# Designing a minibinder for the ribonuclease P protein component

Target, the ribonuclease P protein component from Bacteroidota: MRMGFGKNERLKSQKVLQSVFDNGKALTSYPLKFIYLPLPACKDSQSQVAVMVGKKKFKHAVKRNQIKRKIREAYRLNKHLIFNNIEGNYAFLILYIGDDLPSYETIESSVVSLINKFITVEKNENADS

Starting binder: DDLARIQEFRDELARDVADYSDDQQRRALAFYGKLAGIALRGGRVTPETLELAIMIAIEDAEN

Here is the predicted structure of the unmutated complex.
């Protein structure tokens, strides 16, 4: 089965993005930052992800898109770790906070680390309630 | 102070997004309003918060 980063998984809603800005929780594994917010239950919702690279350090869109593609691929290949362990839908932002163009290996290691941290935090938070 | 830094951010943001769409510029102004509100209530506006706001405001430009 192909692991896809589907059209419906893309977080494009400015309303949701602003909610993540206002209320999201963050985890860091340099060179990535991972911000998440539970989404309200609704009839067609699924988890949504946005990948972002700052303009200040990377002024050319081609370079920003190179970084974004690596992050999206790493998320696409490893998102099953979330689905297998966490119920409910989330808005995720994955931010590149590094100074240089990264290798794919560096990106994937950080994505896996962030996914594992997210799972640990969310399982502990639910268990402690 | 943080309000003065927010005003400097507005000027810098306006220059940075001048070539983006009207929607992106409007979103930048909306985020600026949120940051100003935080500062007026005595909250902290960190460099990390500013960078996040910029990244969200321009997200559609790279489609």
């Amino acid at each position: 089965m192909r692991m896809g980063f589907g059209k419906n998984e893309r977080l494009k809603s400015q309303k949701v993005l602003q909610s993540v800005f206002d209320n999201g929780k963050a985890l860091t594994s340099y060179p990535l930052k991972f911000i998440y917010l539970p989404l309200p239950a609704c009839k067609d919702s699924q988890s949504q992800v946005a990948v972002m690279v700052g303009k200040k350090k990377f002024k050319h869109a081609v370079k920003r898109n190179q970084i974004k593609r690596k992050i999206r691929e790493a998320y696409r290949l490893n998102k099953h770790l979330i689905f297998n362990n966490i119920e409910g839908n989330y808005a995720f932002l994955i931010l590149y906070i590094g100074d240089d163009l990264p290798s794919y290996e560096t990106i994937e290691s950080s994505v896996v680390s962030l996914i594992n941290k997210f799972i640990t935090v969310e399982k502990n938070e639910n268990a402690d309630s | 102070d943080d309000l003065a830094r927010i005003q400097e951010f507005r000027d810098e943001l306006a220059r940075d997004v001048a070539d983006y769409s009207d929607d992106q510029q409007r979103r930048a102004l909306a985020f600026y309003g949120k940051l100003a509100g935080i500062a007026l209530r005595g909250g902290r506006v960190t460099p990390e918060t500013l960078e996040l706001a910029i990244m969200i405001a321009i997200e559609d430009a790279e489609n």

Every structure and every change in binding described here is predicted by computation, with nothing measured.

## Helix 2 and the end of helix 3

What happens when F31L puts leucine in place of an aromatic ring on the binder's helix 2? Predicted affinity is about the same, and the starting design remains the incumbent, the best so far. Leucine lies against target Q18 and F21 just as phenylalanine does, which suggests that the ring is dispensable here.

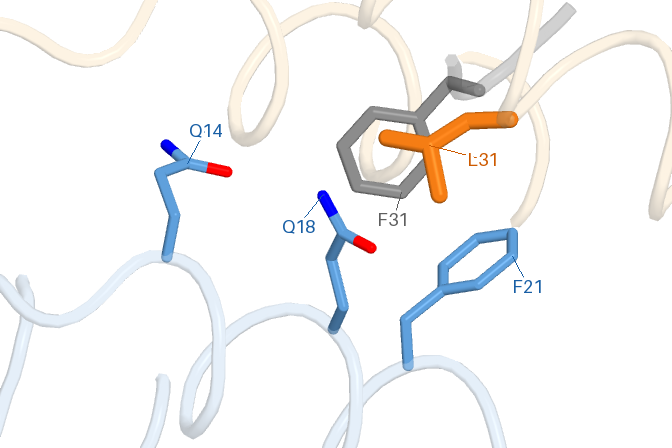
F31L beside target Q14, Q18 and F21, with the old side chain gray, the new one orange and target residues blue. Each close-up shows one of several predicted models, with close polar atoms joined by dashes; the text goes by what most predictions agree on, which may be fewer bonds.

How does the binder fare with two shorter side chains, K34T and E62D? It is a poorer predicted binder, and neither replacement is kept. In the incumbent, K34 rests on target Q18 and F21 and forms a salt bridge with D22, while binder E62 pairs with target R64 and K68. Shorter residues may not reach these partners, but the variant cannot be placed reliably, and neither change can be blamed alone.

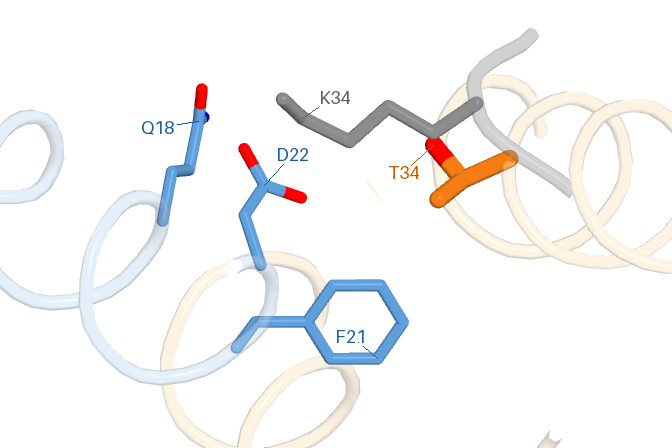
K34T laid onto the incumbent's pose, with target Q18, F21 and D22.

What does E59Y, a tyrosine for a glutamate on helix 3, do? It is expected to enhance affinity, and the variant becomes the incumbent. The glutamate touches target M52 and pairs with K68. Tyrosine gives up that salt bridge, settles against target L17, A50 and M52, and hydrogen-bonds to the backbone of L11. A ring with a polar tip probably suits this largely nonpolar site better. Nearby, binder A61 and N63 gain backbone hydrogen bonds to target R10 and R72.

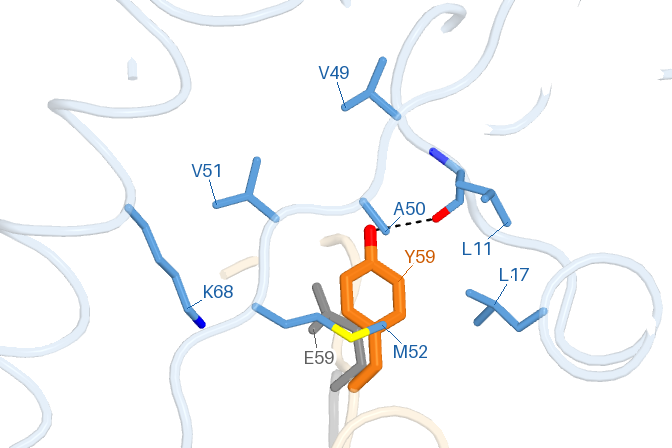
E59Y among target L11, L17, A50, M52 and K68.

## Helix 1 and the nonpolar center

Does D16L, which removes a charge from helix 1, make a difference? Predicted affinity hardly moves, so the incumbent stays. Neither aspartate nor leucine holds a steady contact with the target in this pose, so the added nonpolar surface seems to find no partner.

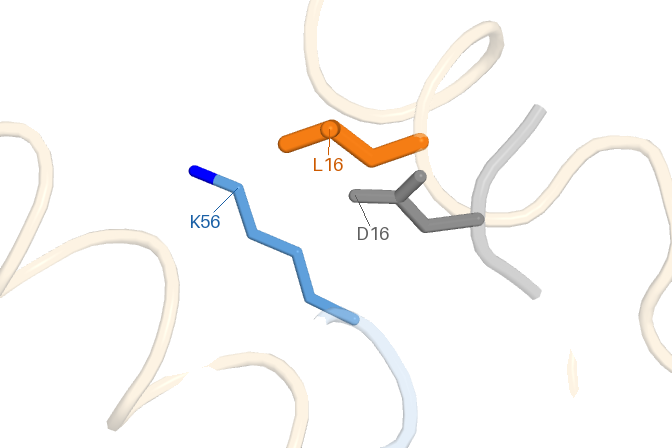
D16L near target K56.

What comes of combining F31Y with I56E? The variant is far less likely to bind, by the model, and is set aside. Binder I56 sits among target L17, F21, M52 and L93, while binder F31 leans on target Q18 and F21. Burying a carboxylate in the nonpolar cluster is a plausible cause, though no dependable pose emerges and the tyrosine's share is unknown.

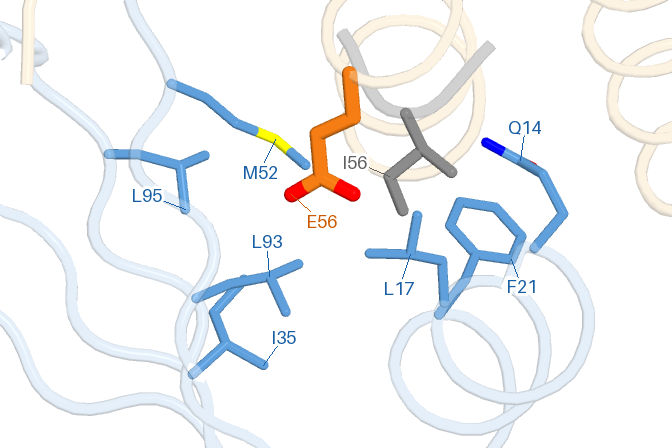
I56E laid onto the incumbent's pose, with target L17, F21, M52 and L93.

And if V17I on helix 1 comes with E62A on helix 3? Predicted affinity is much higher, and both join E59Y in the new incumbent. Position 17 has no lasting target contact before or after, and alanine at 62 merely loses a faint touch on target R10, so local contacts do not explain the gain. Elsewhere, binder D16 now meets target K55 and makes a backbone hydrogen bond to it, as binder Y20 loosens its hold there. Binder F31 trades target F21 for Q14. The binder may be seated better, but neither replacement can take sole credit.

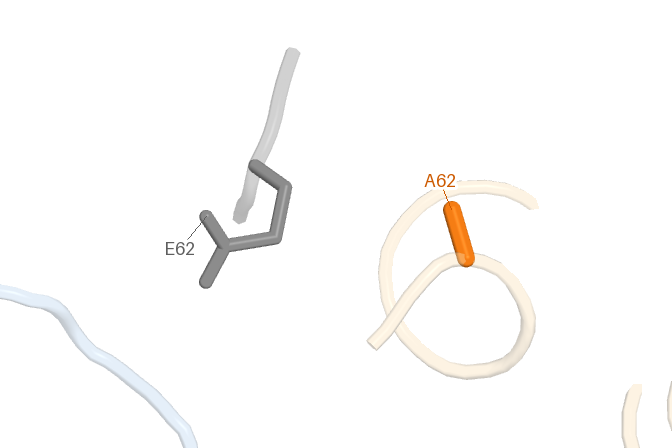
E62A, with the old binder laid onto the new pose and no target residue close enough to draw.

## Along the target's strands and helix

Does it matter if E51Q neutralizes a charge on helix 3? Expected affinity is essentially unchanged, and E51 is retained. Both side chains only graze target K56, so this charge appears to contribute little.

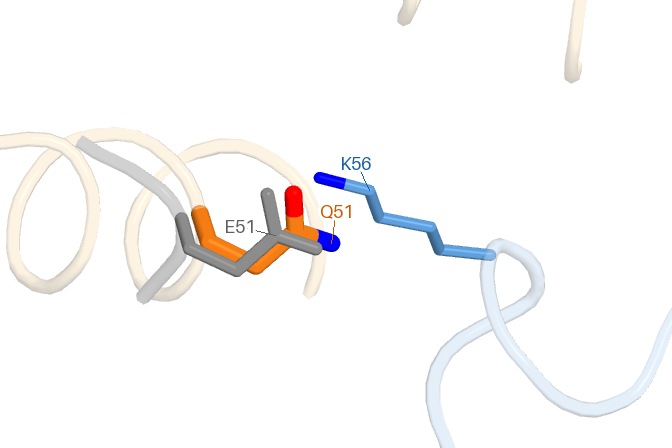
E51Q near target K56.

How do L35K and L52V work together? They give a poorer predicted binder and are dropped. Binder K35 keeps leucine's contacts with target Q18 and F21 and adds a salt bridge to D22. Binder V52 still meets target F21, I35 and L95, and also K33. However, binder I38 loses its contacts with target Q18, F21 and D22. That loss may outweigh the new salt bridge, although either replacement could be responsible.

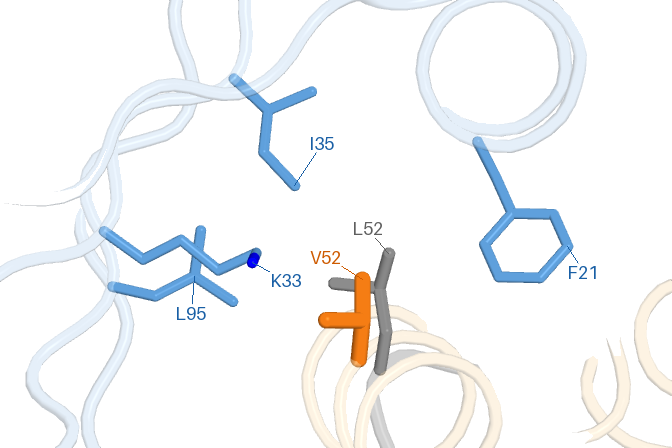
L52V with target F21, K33, I35 and L95.

## The target's K55 loop

What does lengthening an acidic side chain through D16E achieve? The variant is about as likely to bind, by the model, and is not adopted. Glutamate preserves the backbone hydrogen bond to target K55 but no longer lies against that residue, while binder D19 gains a salt bridge to it. These shifts may offset each other.

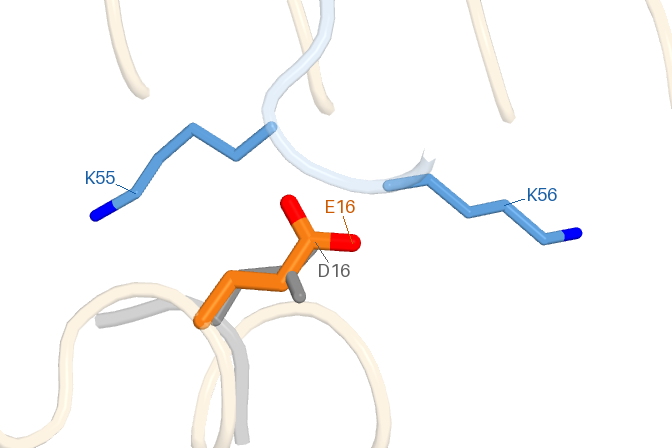
D16E beside target K55 and K56.

What if Y20D places an acid in the binder loop near that lysine? Predicted affinity is much lower, and tyrosine stays. Y20 only brushes target K55 in the incumbent, and the variant has no trustworthy pose, so contacts leave the result unexplained. The ring might support the binder's own fold.

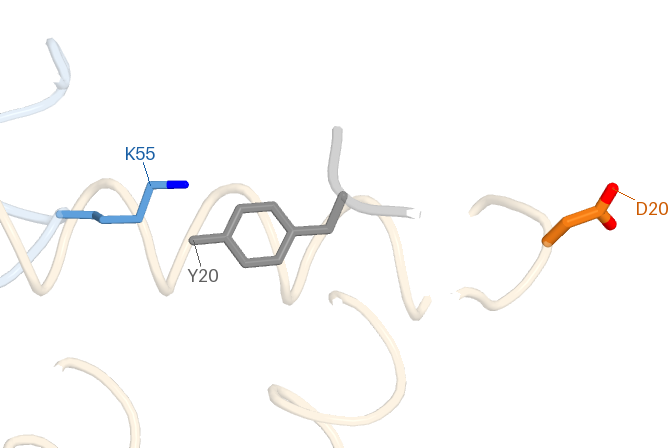
Y20D laid onto the incumbent's pose, near target K55.

How does an acid fare on helix 3, with I58E? This is expected to be a far weaker binder, and the incumbent stands. Isoleucine scarcely reaches target K55, whereas glutamate lies against it and hydrogen-bonds to its backbone. Yet binder D16 loses its hold on that lysine, and binder F31 moves from target Q14 back to F21. The replacement seems to undo the seating that came with V17I and E62A, a reminder to judge a new hydrogen bond alongside what it displaces.

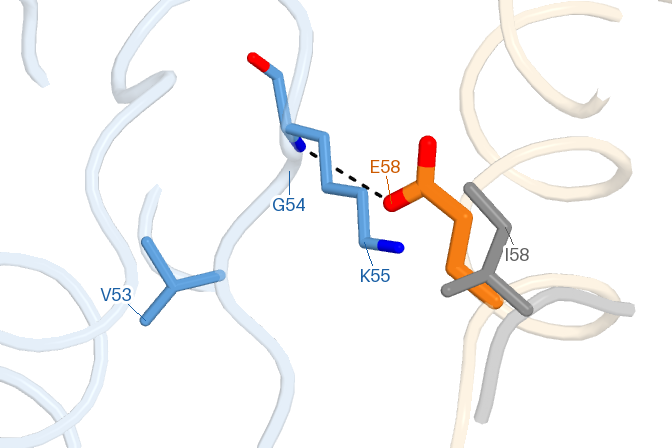
I58E with target V53, G54 and K55.

## The surfaces around target F21 and M52

Does the different branching of I38L matter on helix 2? Predicted binding is comparable, so I38 remains. Leucine covers the same target residues, Q18, F21 and D22, suggesting that either shape of aliphatic side chain fits.

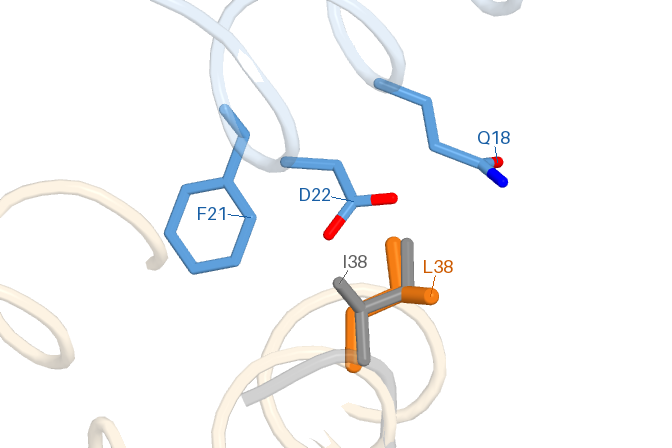
I38L against target Q18, F21 and D22.

What follows when M55K adds a positive charge to helix 3? Modelled affinity stays about level, and the replacement is not kept. Binder M55 lies across target M52, V53, G54 and L95. Lysine only skims M52, G54 and L95, and binder L52 also loses touch with target L95. These contacts apparently matter less than the structure suggests.

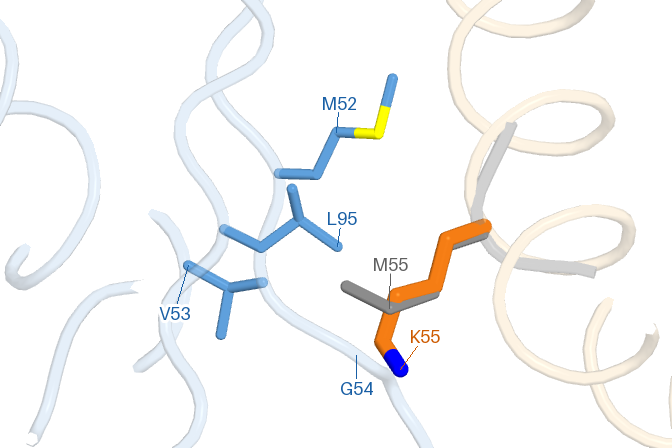
Binder M55K with target M52, V53, G54 and L95.

What about M55I, paired with D16E? The pair leaves expected affinity much as it was, and the incumbent is unchanged. Isoleucine retains target M52, G54 and L95 but misses V53, and binder E16 again keeps the backbone hydrogen bond to target K55. Both positions look tolerant of the residues tried.

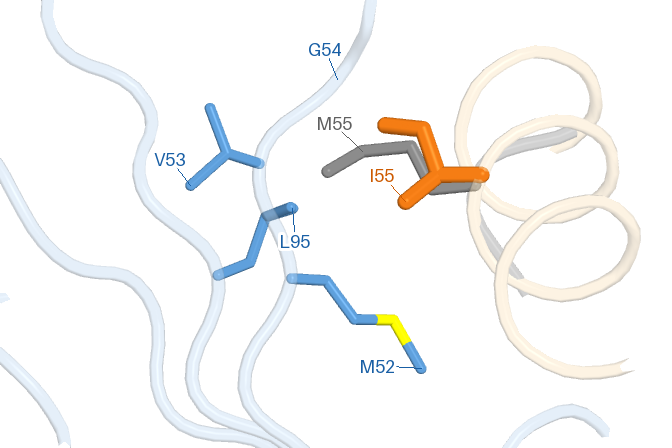
M55I with target M52, V53, G54 and L95.

How does the binder respond to F31M together with I56R? The pair is expected to reduce affinity sharply and is discarded. In the incumbent, F31 touches target Q14, L17 and Q18, and binder I56 nestles among target L17, F21, M52 and L93. The variant's placement is too uncertain to read. Both an acid and a base at 56 now accompany large predicted losses, which suggests that this cluster disfavors charge, although each trial also alters position 31.

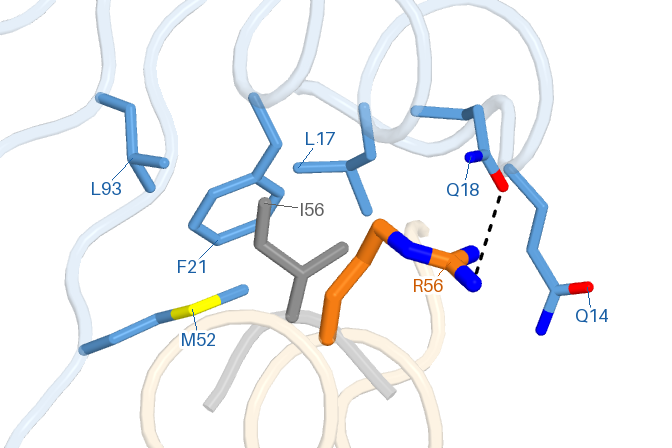
I56R among target L17, F21, M52 and L93.

What is the effect of two large aromatics, E12W and T49Y? The result is a much poorer predicted binder, and neither is carried forward. Binder E12 grazes target K56, while tryptophan finds no steady partner. Tyrosine at 49 touches target F21 as threonine does, but the pose shifts: binder D16 releases target K55, and binder F31 returns from target Q14 to F21, as with I58E. Crowding at position 49 could drive the shift, though the trial does not separate the two replacements.

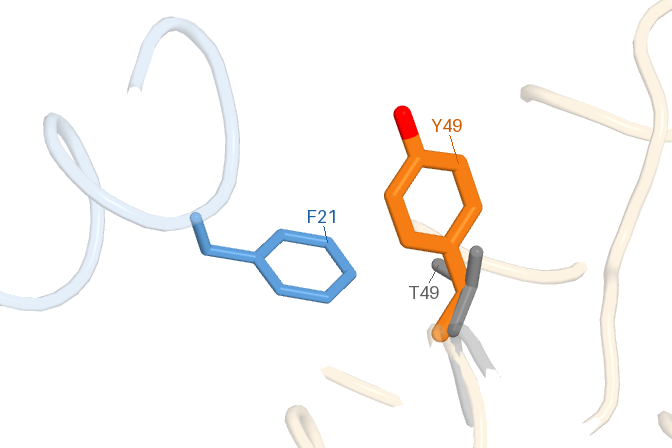
T49Y beside target F21.

Does the more flexible side chain of L35M change anything on helix 2? Predicted affinity is similar, and leucine stays. Methionine keeps target F21 but loses Q18, while binder D60 gains a contact with target L17. A nonpolar contact with F21 may be enough here.

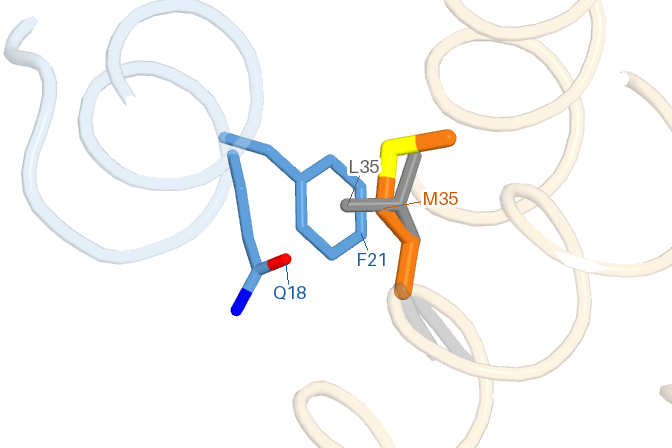
L35M with target Q18 and F21.

## What this target wants from a binder

The best design carries V17I, E59Y and E62A, and is expected to be a far stronger binder than the start.

Its sequence: DDLARIQEFRDELARDIADYSDDQQRRALAFYGKLAGIALRGGRVTPETLELAIMIAIYDAAN

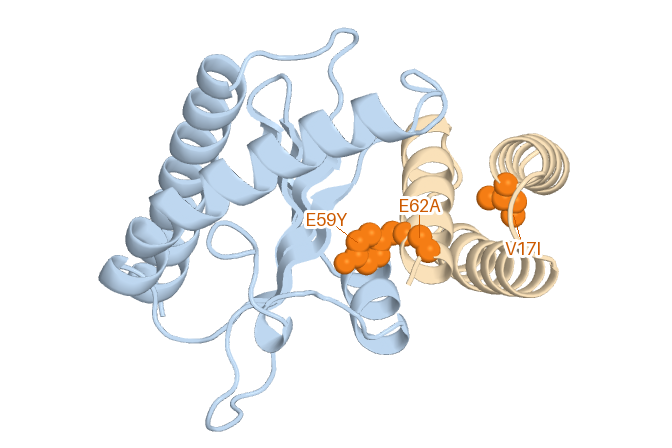
The whole complex, target pale blue and binder pale orange, with the side chains from V17I, E59Y and E62A as orange spheres.

The predictions favor a nonpolar face on helix 3, with binder L52, A53 and I56 covering the patch formed by target L17, F21, I35, M52, L93 and L95. At binder position 59 they prefer tyrosine to glutamate, probably because it combines nonpolar contact with a hydrogen bond to the target's backbone. On helix 2, nonpolar residues at 31, 35 and 38 line the target helix from Q14 to D22, and each accepts a conservative replacement.

Polar contacts border this core: binder D16 with target K55, binder R44 with target D22 and the F21 backbone, and binder D60 with target Q14, though R44 and D60 are untested. The predictions favor binder I17 and A62 as a pair, and leave some freedom at 16, 51 and 55.

They disfavor acids in place of binder Y20 or I58, even with a target lysine close by. On the less certain evidence of paired replacements, they also argue against charge at 56, bulky aromatics at 12 and 49, K34T with E62D, and L35K with L52V.